Mutating an antibody Fv against a transcriptional regulator

The target is a transcriptional regulator: MRMTIGERIKIMRESERLTSLPDTAKMLGLNRDALWRYESGKTIPNAEVIEQILNNPRFEKYALWFMTGKIAPESGQIAPALAHYGQEPTDLPPSERKIG

The starting Fv, with its heavy (H:) and light (L:) chains each numbered sequentially: VH: QVQLVQSGAEVKKPGASVKVSCKASGYTDNNHELNWMRQAPGQGLEWMGWIVPANGRTTYADKFQGRVTFTLDTSISTAYMELSRLRSDDTAVYYCARQNDDDDWSDWGFYIWGQGTLVTVSS VL: DVVMTQSPLSLPVTLGQPASISCRSSQSLLDRDGETYLHWYLQKPGQSPQLLIYLVSNRASGVPDRFSGSGSGTDFTLKISRVEAEDVGVYYCMQESKNSDTFGQGTKLEIK

In silico complex, binder last:
């Protein structure tokens, strides 16, 4: 079963070491408490919100992973560092990006 | 403006089930959780859990796990709370509540409440 | 589960005087993802509860500025600078978490 949208947002945020939910929401152009609700599963982000998140320069490199679970390193599309936490390598291509 | 209108009062015997409805009127964003609470006579508020109408995800408070079920009929904008194996201490007013539809910092928390449904469980 | 404990449980107040209600949590609420999800509700006689304060200190729409909230960690306070007759009712604090919400027992405010 795929991770929820909220779990994927949390993995991207934590992989970027963004520990403040309100500050991260501000960076993303979202209402202050929106990320807490998305990550908790209490609110489903609509497509416009997902577009705002994935168009941000910090997260756009994860857009393919976010939507599909796949990567394309030759096109600059990588997985967040914490996407591999506690897991063995999969049949997906290894990440070769700066983690960050 | 969104309003939550609940079904009328119910009288039940121990061991029965009750199903309380909560109908949203006006525009509402189904992506936010709808919460259920109850309040026994002379007592405080008690949270029972939530459902997200758009995807049907639920969370039940531990006390009610196994006895409560939240369901939806999206065609009529109505949520349901069903409580089974009723006991006399389930006598309470039951409420549905949710946050405001507006994400502009207005009213995180339960801004919109139904009017309440009295359920009386007695022999 | 987080237990929310209010004091006092009964609060008789003279019209025009200030009132203060304490709410304490059994665990620090500061450990939650950079925000404190602590809300206050008023239930007027014969009515459904209404939101007063969200996120410790923010007044909900339509709530008069005589209401204020403060606190951090385990200790939170609701204050009414000048009690009016319409303030009669039961006040509840509530913590909101990802998978469990809990209310305090309530504080009944009455005009003496």

Every structure and every effect on binding described here is a computed prediction, and none is a laboratory measurement.

We begin with H:N31Q and L:D101W together. H:N31 lies against target I44 and shares a backbone hydrogen bond with it, while L:D101 forms a salt bridge with target K42 (target residues carry no prefix). Would we expect to regret ordering this mutant?

Result: Probably; predicted binding gets worse, and the starting design remains the current lead. The mutant has no reliable placement on the target, so we cannot read its contacts. Losing the charge that pairs with K42 is a plausible cause, but either mutation could be responsible.

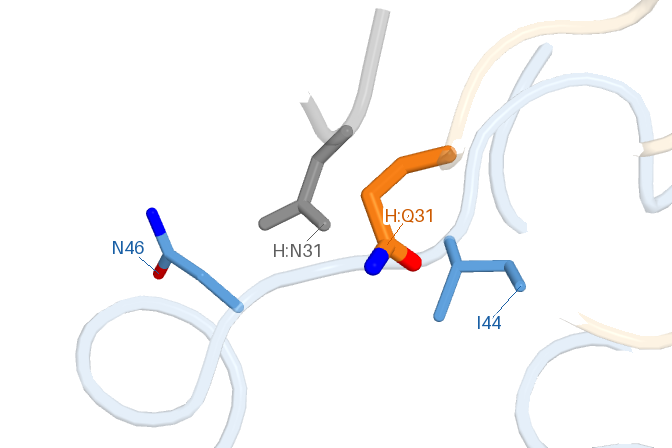
H:N31Q beside target I44 and N46, with the old side chain gray, the new one orange and target residues blue. In every panel, a dashed line is a polar contact in that particular model; some don't hold up in repeat predictions, and the text doesn't count them.

L:L55, in CDR-L2, only grazes target D33. Does L:L55M cost us anything in binding?

Result: No cost; predicted binding stays about the same. The longer, more flexible methionine rests against D33, but that contact seems to add little here, and the mutation is not carried forward.

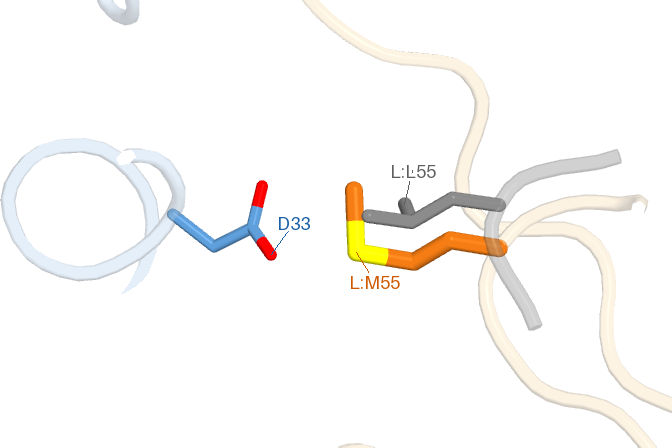
L:L55M beside target D33.

Now L:D101R puts a positive side chain in place of the CDR-L3 aspartate that pairs with K42. Is binding lost?

Result: Yes, predicted binding declines, and we keep the current lead. No dependable bound structure emerges. The likely reason is that an attraction to K42 has become a repulsion, and both substitutions so far at this position remove the acid.

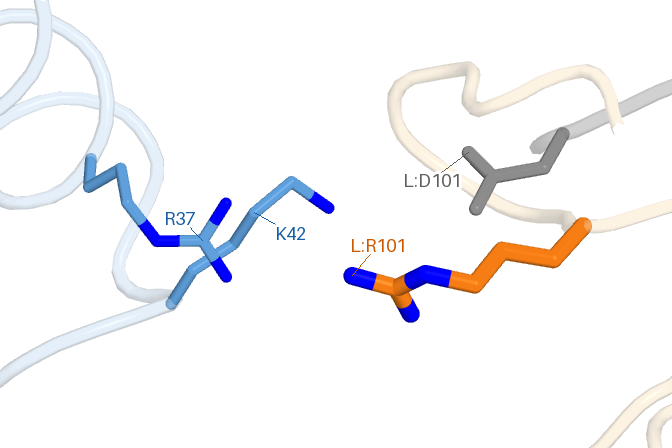
L:D101R near target R37 and K42.

H:N55 in CDR-H2 leans on I44, and L:S97 has a backbone hydrogen bond with K42. Is H:N55F with L:S97W an order we would regret?

Result: Probably; modelled binding is weaker, and the pair is dropped. The bound arrangement is uncertain. Two large aromatic groups may crowd places that held small polar ones, though we cannot separate their effects.

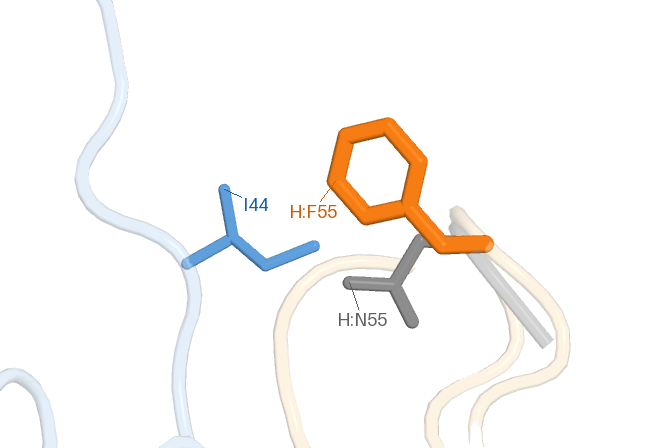
H:N55F near target I44, with the mutant laid onto the earlier design's pose.

Take H:H32N with H:N55G. The histidine sits against T43, and the asparagine, again, against I44. Do we pay for these smaller side chains in binding?

Result: No; binding is predicted to hold about level, and the current lead stands. H:N32 makes a hydrogen bond to T43, while H:G55 has no consistent contact with the target. A gain may offset a loss, or both may matter little.

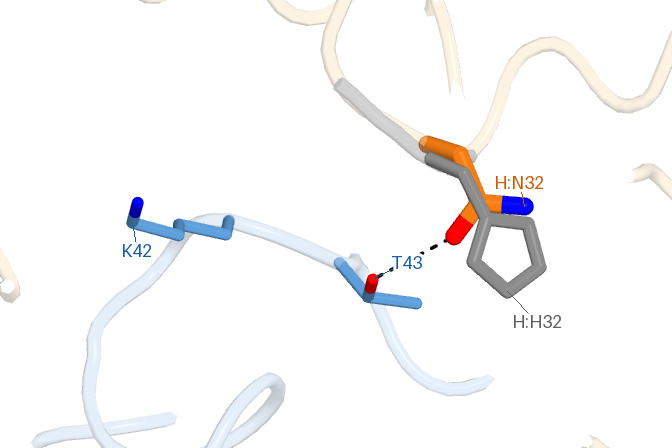
H:H32N beside target K42 and T43.

L:E96 in CDR-L3 lies against W36 and forms salt bridges with both R37 and K42. Is binding lost with L:E96W?

Result: Yes, it falls in the prediction, and we keep the glutamate. The mutant finds no convincing pose. Tryptophan might seem a good neighbour for W36, but it is bulky and cannot balance two positive charges, which probably matters more.

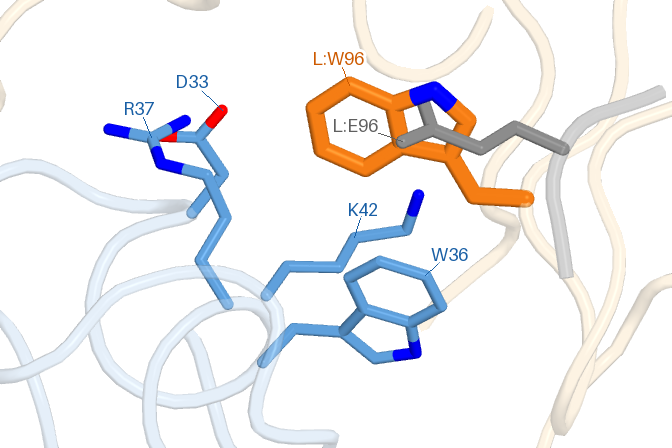
L:E96W among target D33, W36, R37 and K42.

In CDR-H3, H:Q99 hydrogen bonds to R37, and H:W108 presses against D33 and R37. Would we be sorry to have ordered H:Q99V with H:W108G?

Result: No, predicted binding improves, and this mutant becomes the current lead. Both new residues merely brush R37. Elsewhere, L:D33 gains a hydrogen bond to W36 and L:E35 settles against R32, although H:D107 comes near the like charge of target D33. Removing bulk may let the light chain seat better, but neither mutation can be credited alone.

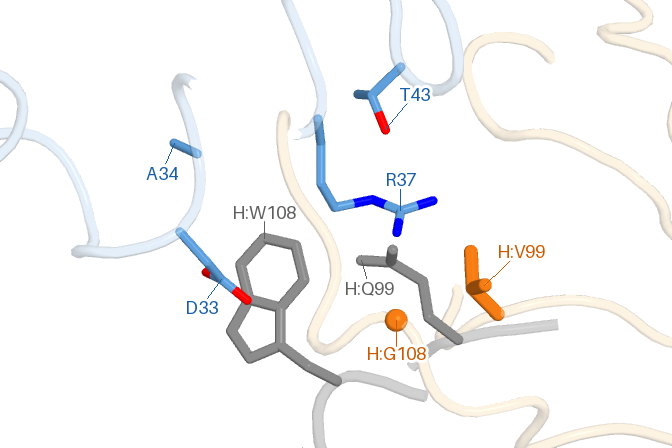
H:W108G and H:Q99V with target D33, A34, R37 and T43.

H:E33 in CDR-H1 forms a salt bridge with R37, rests on K42 and hydrogen bonds to K42 backbone to backbone. Does H:E33P cost us any binding?

Result: Yes, the predicted loss is large, and the mutation is discarded. There is no trustworthy pose to inspect. Proline lacks an amide hydrogen and restricts the backbone, so it probably disrupts the main-chain pairing with K42.

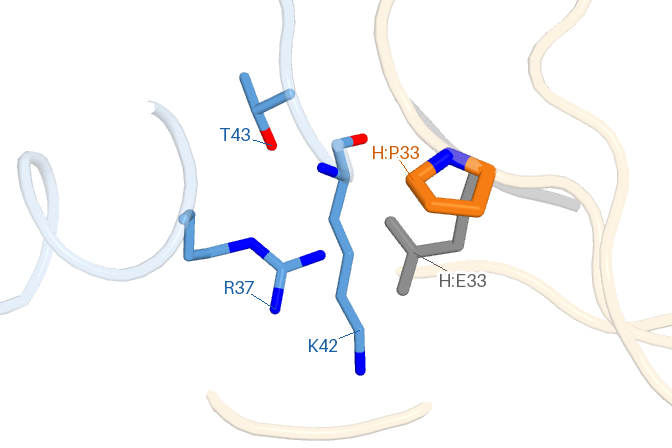
H:E33P near target R37, K42 and T43, with the mutant laid onto the earlier design's pose.

In the current lead, H:W105 of CDR-H3 lies across target N31, D33 and A34. Do we lose binding with H:W105D?

Result: No, computed binding is roughly preserved, and the current lead is unchanged. The aspartate hardly reaches target N31. The recently gained L:D33 hydrogen bond and L:E35 packing disappear, but so does the close approach of H:D107 to target D33, so the effects may cancel.

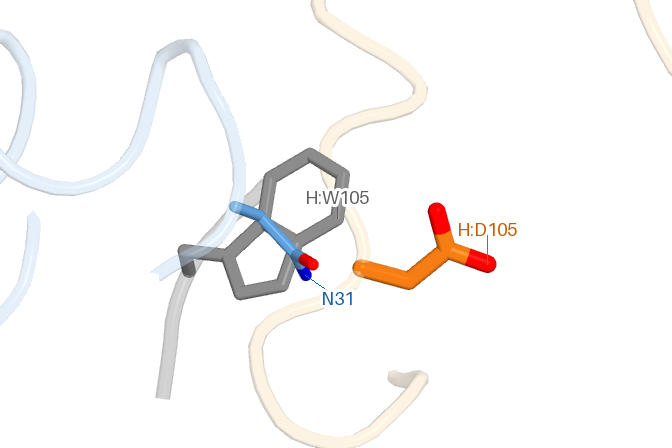
H:W105D near target N31, with the old binder laid onto the new pose.

Return to L:E96, still touching W36 and paired with R37 and K42. Is L:E96Y something we would regret ordering?

Result: Very probably; predicted binding is far worse, so the glutamate stays. The complex cannot be modelled with confidence. Tyrosine offers a hydroxyl but no negative charge, and the two aromatic mutants together suggest that this site needs the acid, has no room for a ring, or both.

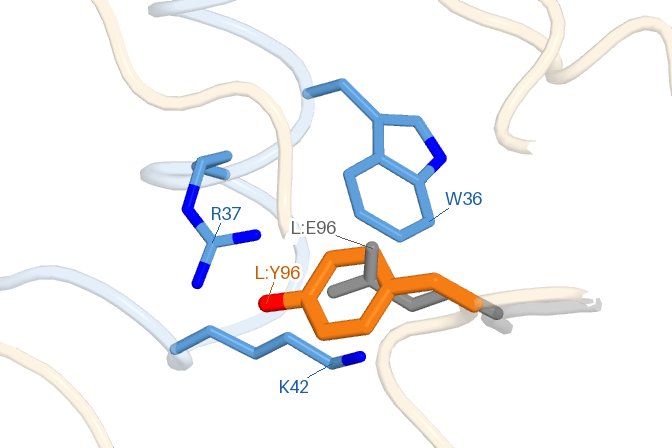
L:E96Y near target W36, R37 and K42, with the mutant laid onto the earlier design's pose.

H:E33K reverses the charge of the glutamate that pairs with R37 and lies along K42. Does that cost anything in binding to the target?

Result: Yes, a great deal in the prediction, and the lysine is not kept. No clear binding mode appears. Lysine can make ordinary backbone hydrogen bonds, so the likely trouble is a long, positive side chain beside R37 and K42.

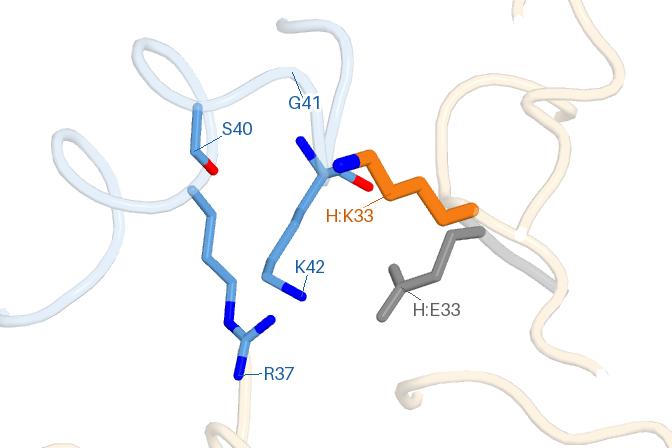
H:E33K with target R37, S40, G41 and K42.

H:D104 has a backbone hydrogen bond with Y38 and contacts N46 and V49, while L:R32 just skims T19. Is binding lost when we combine H:D104Y and L:R32V?

Result: Yes, it is predicted to decline, and neither mutation is retained. The new contacts are too uncertain to describe. H:D104 has more to lose, which makes the tyrosine the first suspect, but this pair cannot settle the matter.

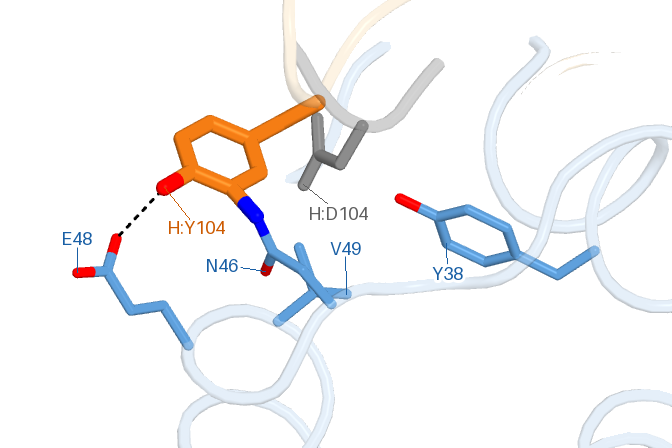
H:D104Y near target Y38, N46, E48 and V49.

L:Y37 in CDR-L1 holds its ring against target D33 and W36. Would we regret ordering L:Y37Q?

Result: No, predicted binding improves greatly, and this becomes the current lead. Glutamine keeps the contact with W36 and adds a hydrogen bond to target D33. Along the same loop, L:D31 gains a hydrogen bond to W36, and L:D33 gains a salt bridge with K10 and contact with R13. H:D107 is no longer close to target D33, while H:H32 loses a hydrogen bond to T43 and H:W105 leaves A34. A slimmer amide probably suits the target's aspartate better than a ring does, and may let CDR-L1 draw closer.

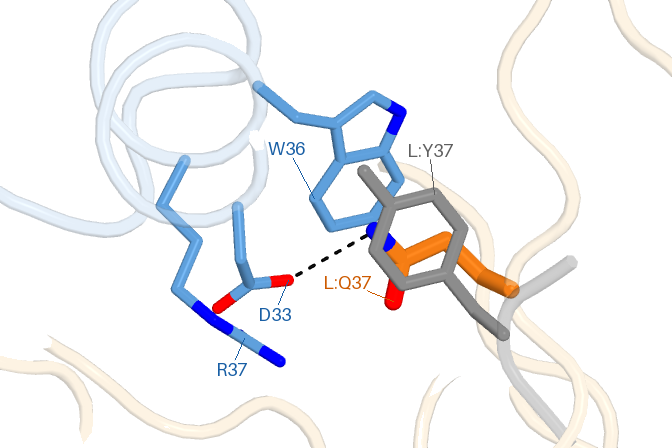
L:Y37Q with target D33, W36 and R37.

H:N31 still touches I44 and pairs with its backbone. Is there a binding cost to H:N31Y?

Result: Yes, modelled binding weakens, and we keep the asparagine. Tyrosine retains both the backbone hydrogen bond and the packing against I44, so the contacts do not explain the decline.

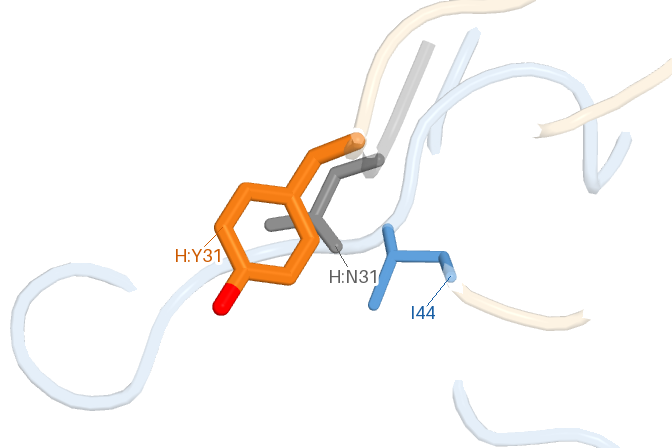
H:N31Y beside target I44.

In the current lead, L:L55 rests against target D33. Is binding lost if we make L:L55M in this setting?

Result: No, it is predicted to increase, and the methionine joins the current lead. It contacts R32 as well as D33. The same mutation was neutral earlier, so the intervening mutations have presumably brought R32 within its reach. The value of a side chain can depend on the design around it.

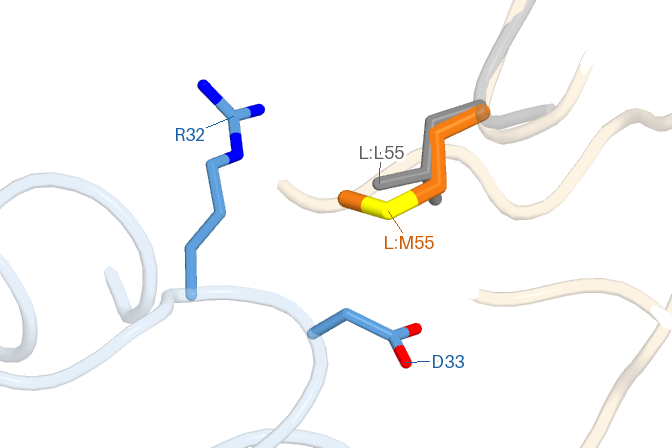
L:L55M beside target R32 and D33.

Consider H:E33A. The glutamate still has its salt bridge with R37, along with its packing and backbone hydrogen bond to K42. Is this a mutant we would regret ordering?

Result: No, predicted binding improves, and it becomes the current lead. Alanine gives up the salt bridge but keeps both interactions with K42, and H:H32 regains its hydrogen bond to T43. Read alongside proline and lysine, this suggests that the position needs an undisturbed backbone and no positive charge. The acid may be dispensable because L:E96 already pairs with R37.

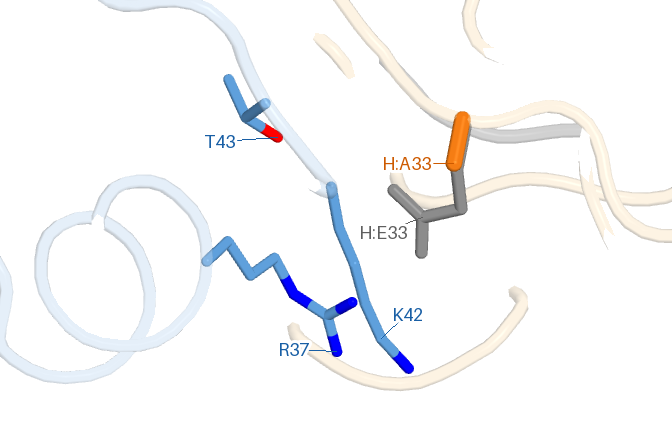
H:E33A with target R37, K42 and T43.

The best design overall carries H:E33A, H:Q99V, H:W108G, L:Y37Q and L:L55M. Its interface is modelled with confidence, and it is predicted to bind far better than the start.

Its sequence is: VH: QVQLVQSGAEVKKPGASVKVSCKASGYTDNNHALNWMRQAPGQGLEWMGWIVPANGRTTYADKFQGRVTFTLDTSISTAYMELSRLRSDDTAVYYCARVNDDDDWSDGGFYIWGQGTLVTVSS VL: DVVMTQSPLSLPVTLGQPASISCRSSQSLLDRDGETQLHWYLQKPGQSPQLLIYMVSNRASGVPDRFSGSGSGTDFTLKISRVEAEDVGVYYCMQESKNSDTFGQGTKLEIK

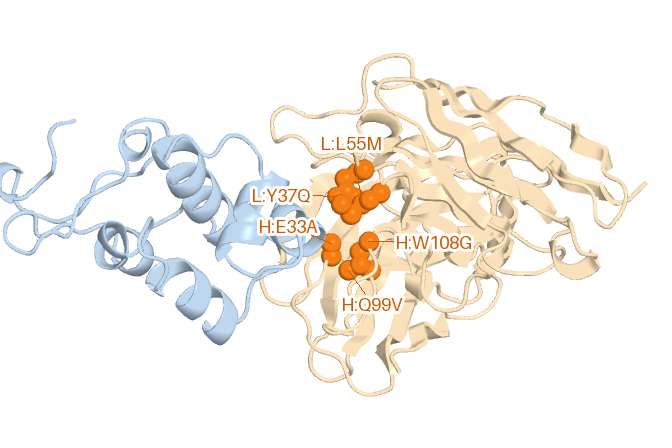
The whole final complex, with the target pale blue, the binder pale orange and the side chains that differ from the start as orange spheres.

What, then, does this target want from a binder? Around R37 and K42, the predictions favor acids in CDR-L3: L:E96 pairs with both residues, and L:D101 with K42. Along K42 to I44, they favor backbone pairing through H:N31 and a small residue, alanine, at H:33. H:H32 hydrogen bonds to T43, while H:W50, H:V52 and H:N55 supply the surrounding packing.

Around target R32, D33 and W36, the predictions favor a hydrogen-bonding amide at L:37 and, in that setting, a flexible methionine at L:55. The acids of CDR-L1 complete this side, with L:D31 reaching W36, L:D33 pairing with K10 and R13, and L:E35 pairing with R32. In CDR-H3, smaller residues at H:99 and H:108 are favored as a pair.

The predictions argue against aromatics at L:96, arginine at L:101, proline or lysine at H:33, and tyrosine at H:31. Every mutant that introduces an aromatic ring is predicted to bind worse, though several carry a second mutation. On this surface, matched charges, intact backbone hydrogen bonds and room for the loops to settle appear to count for more than added bulk.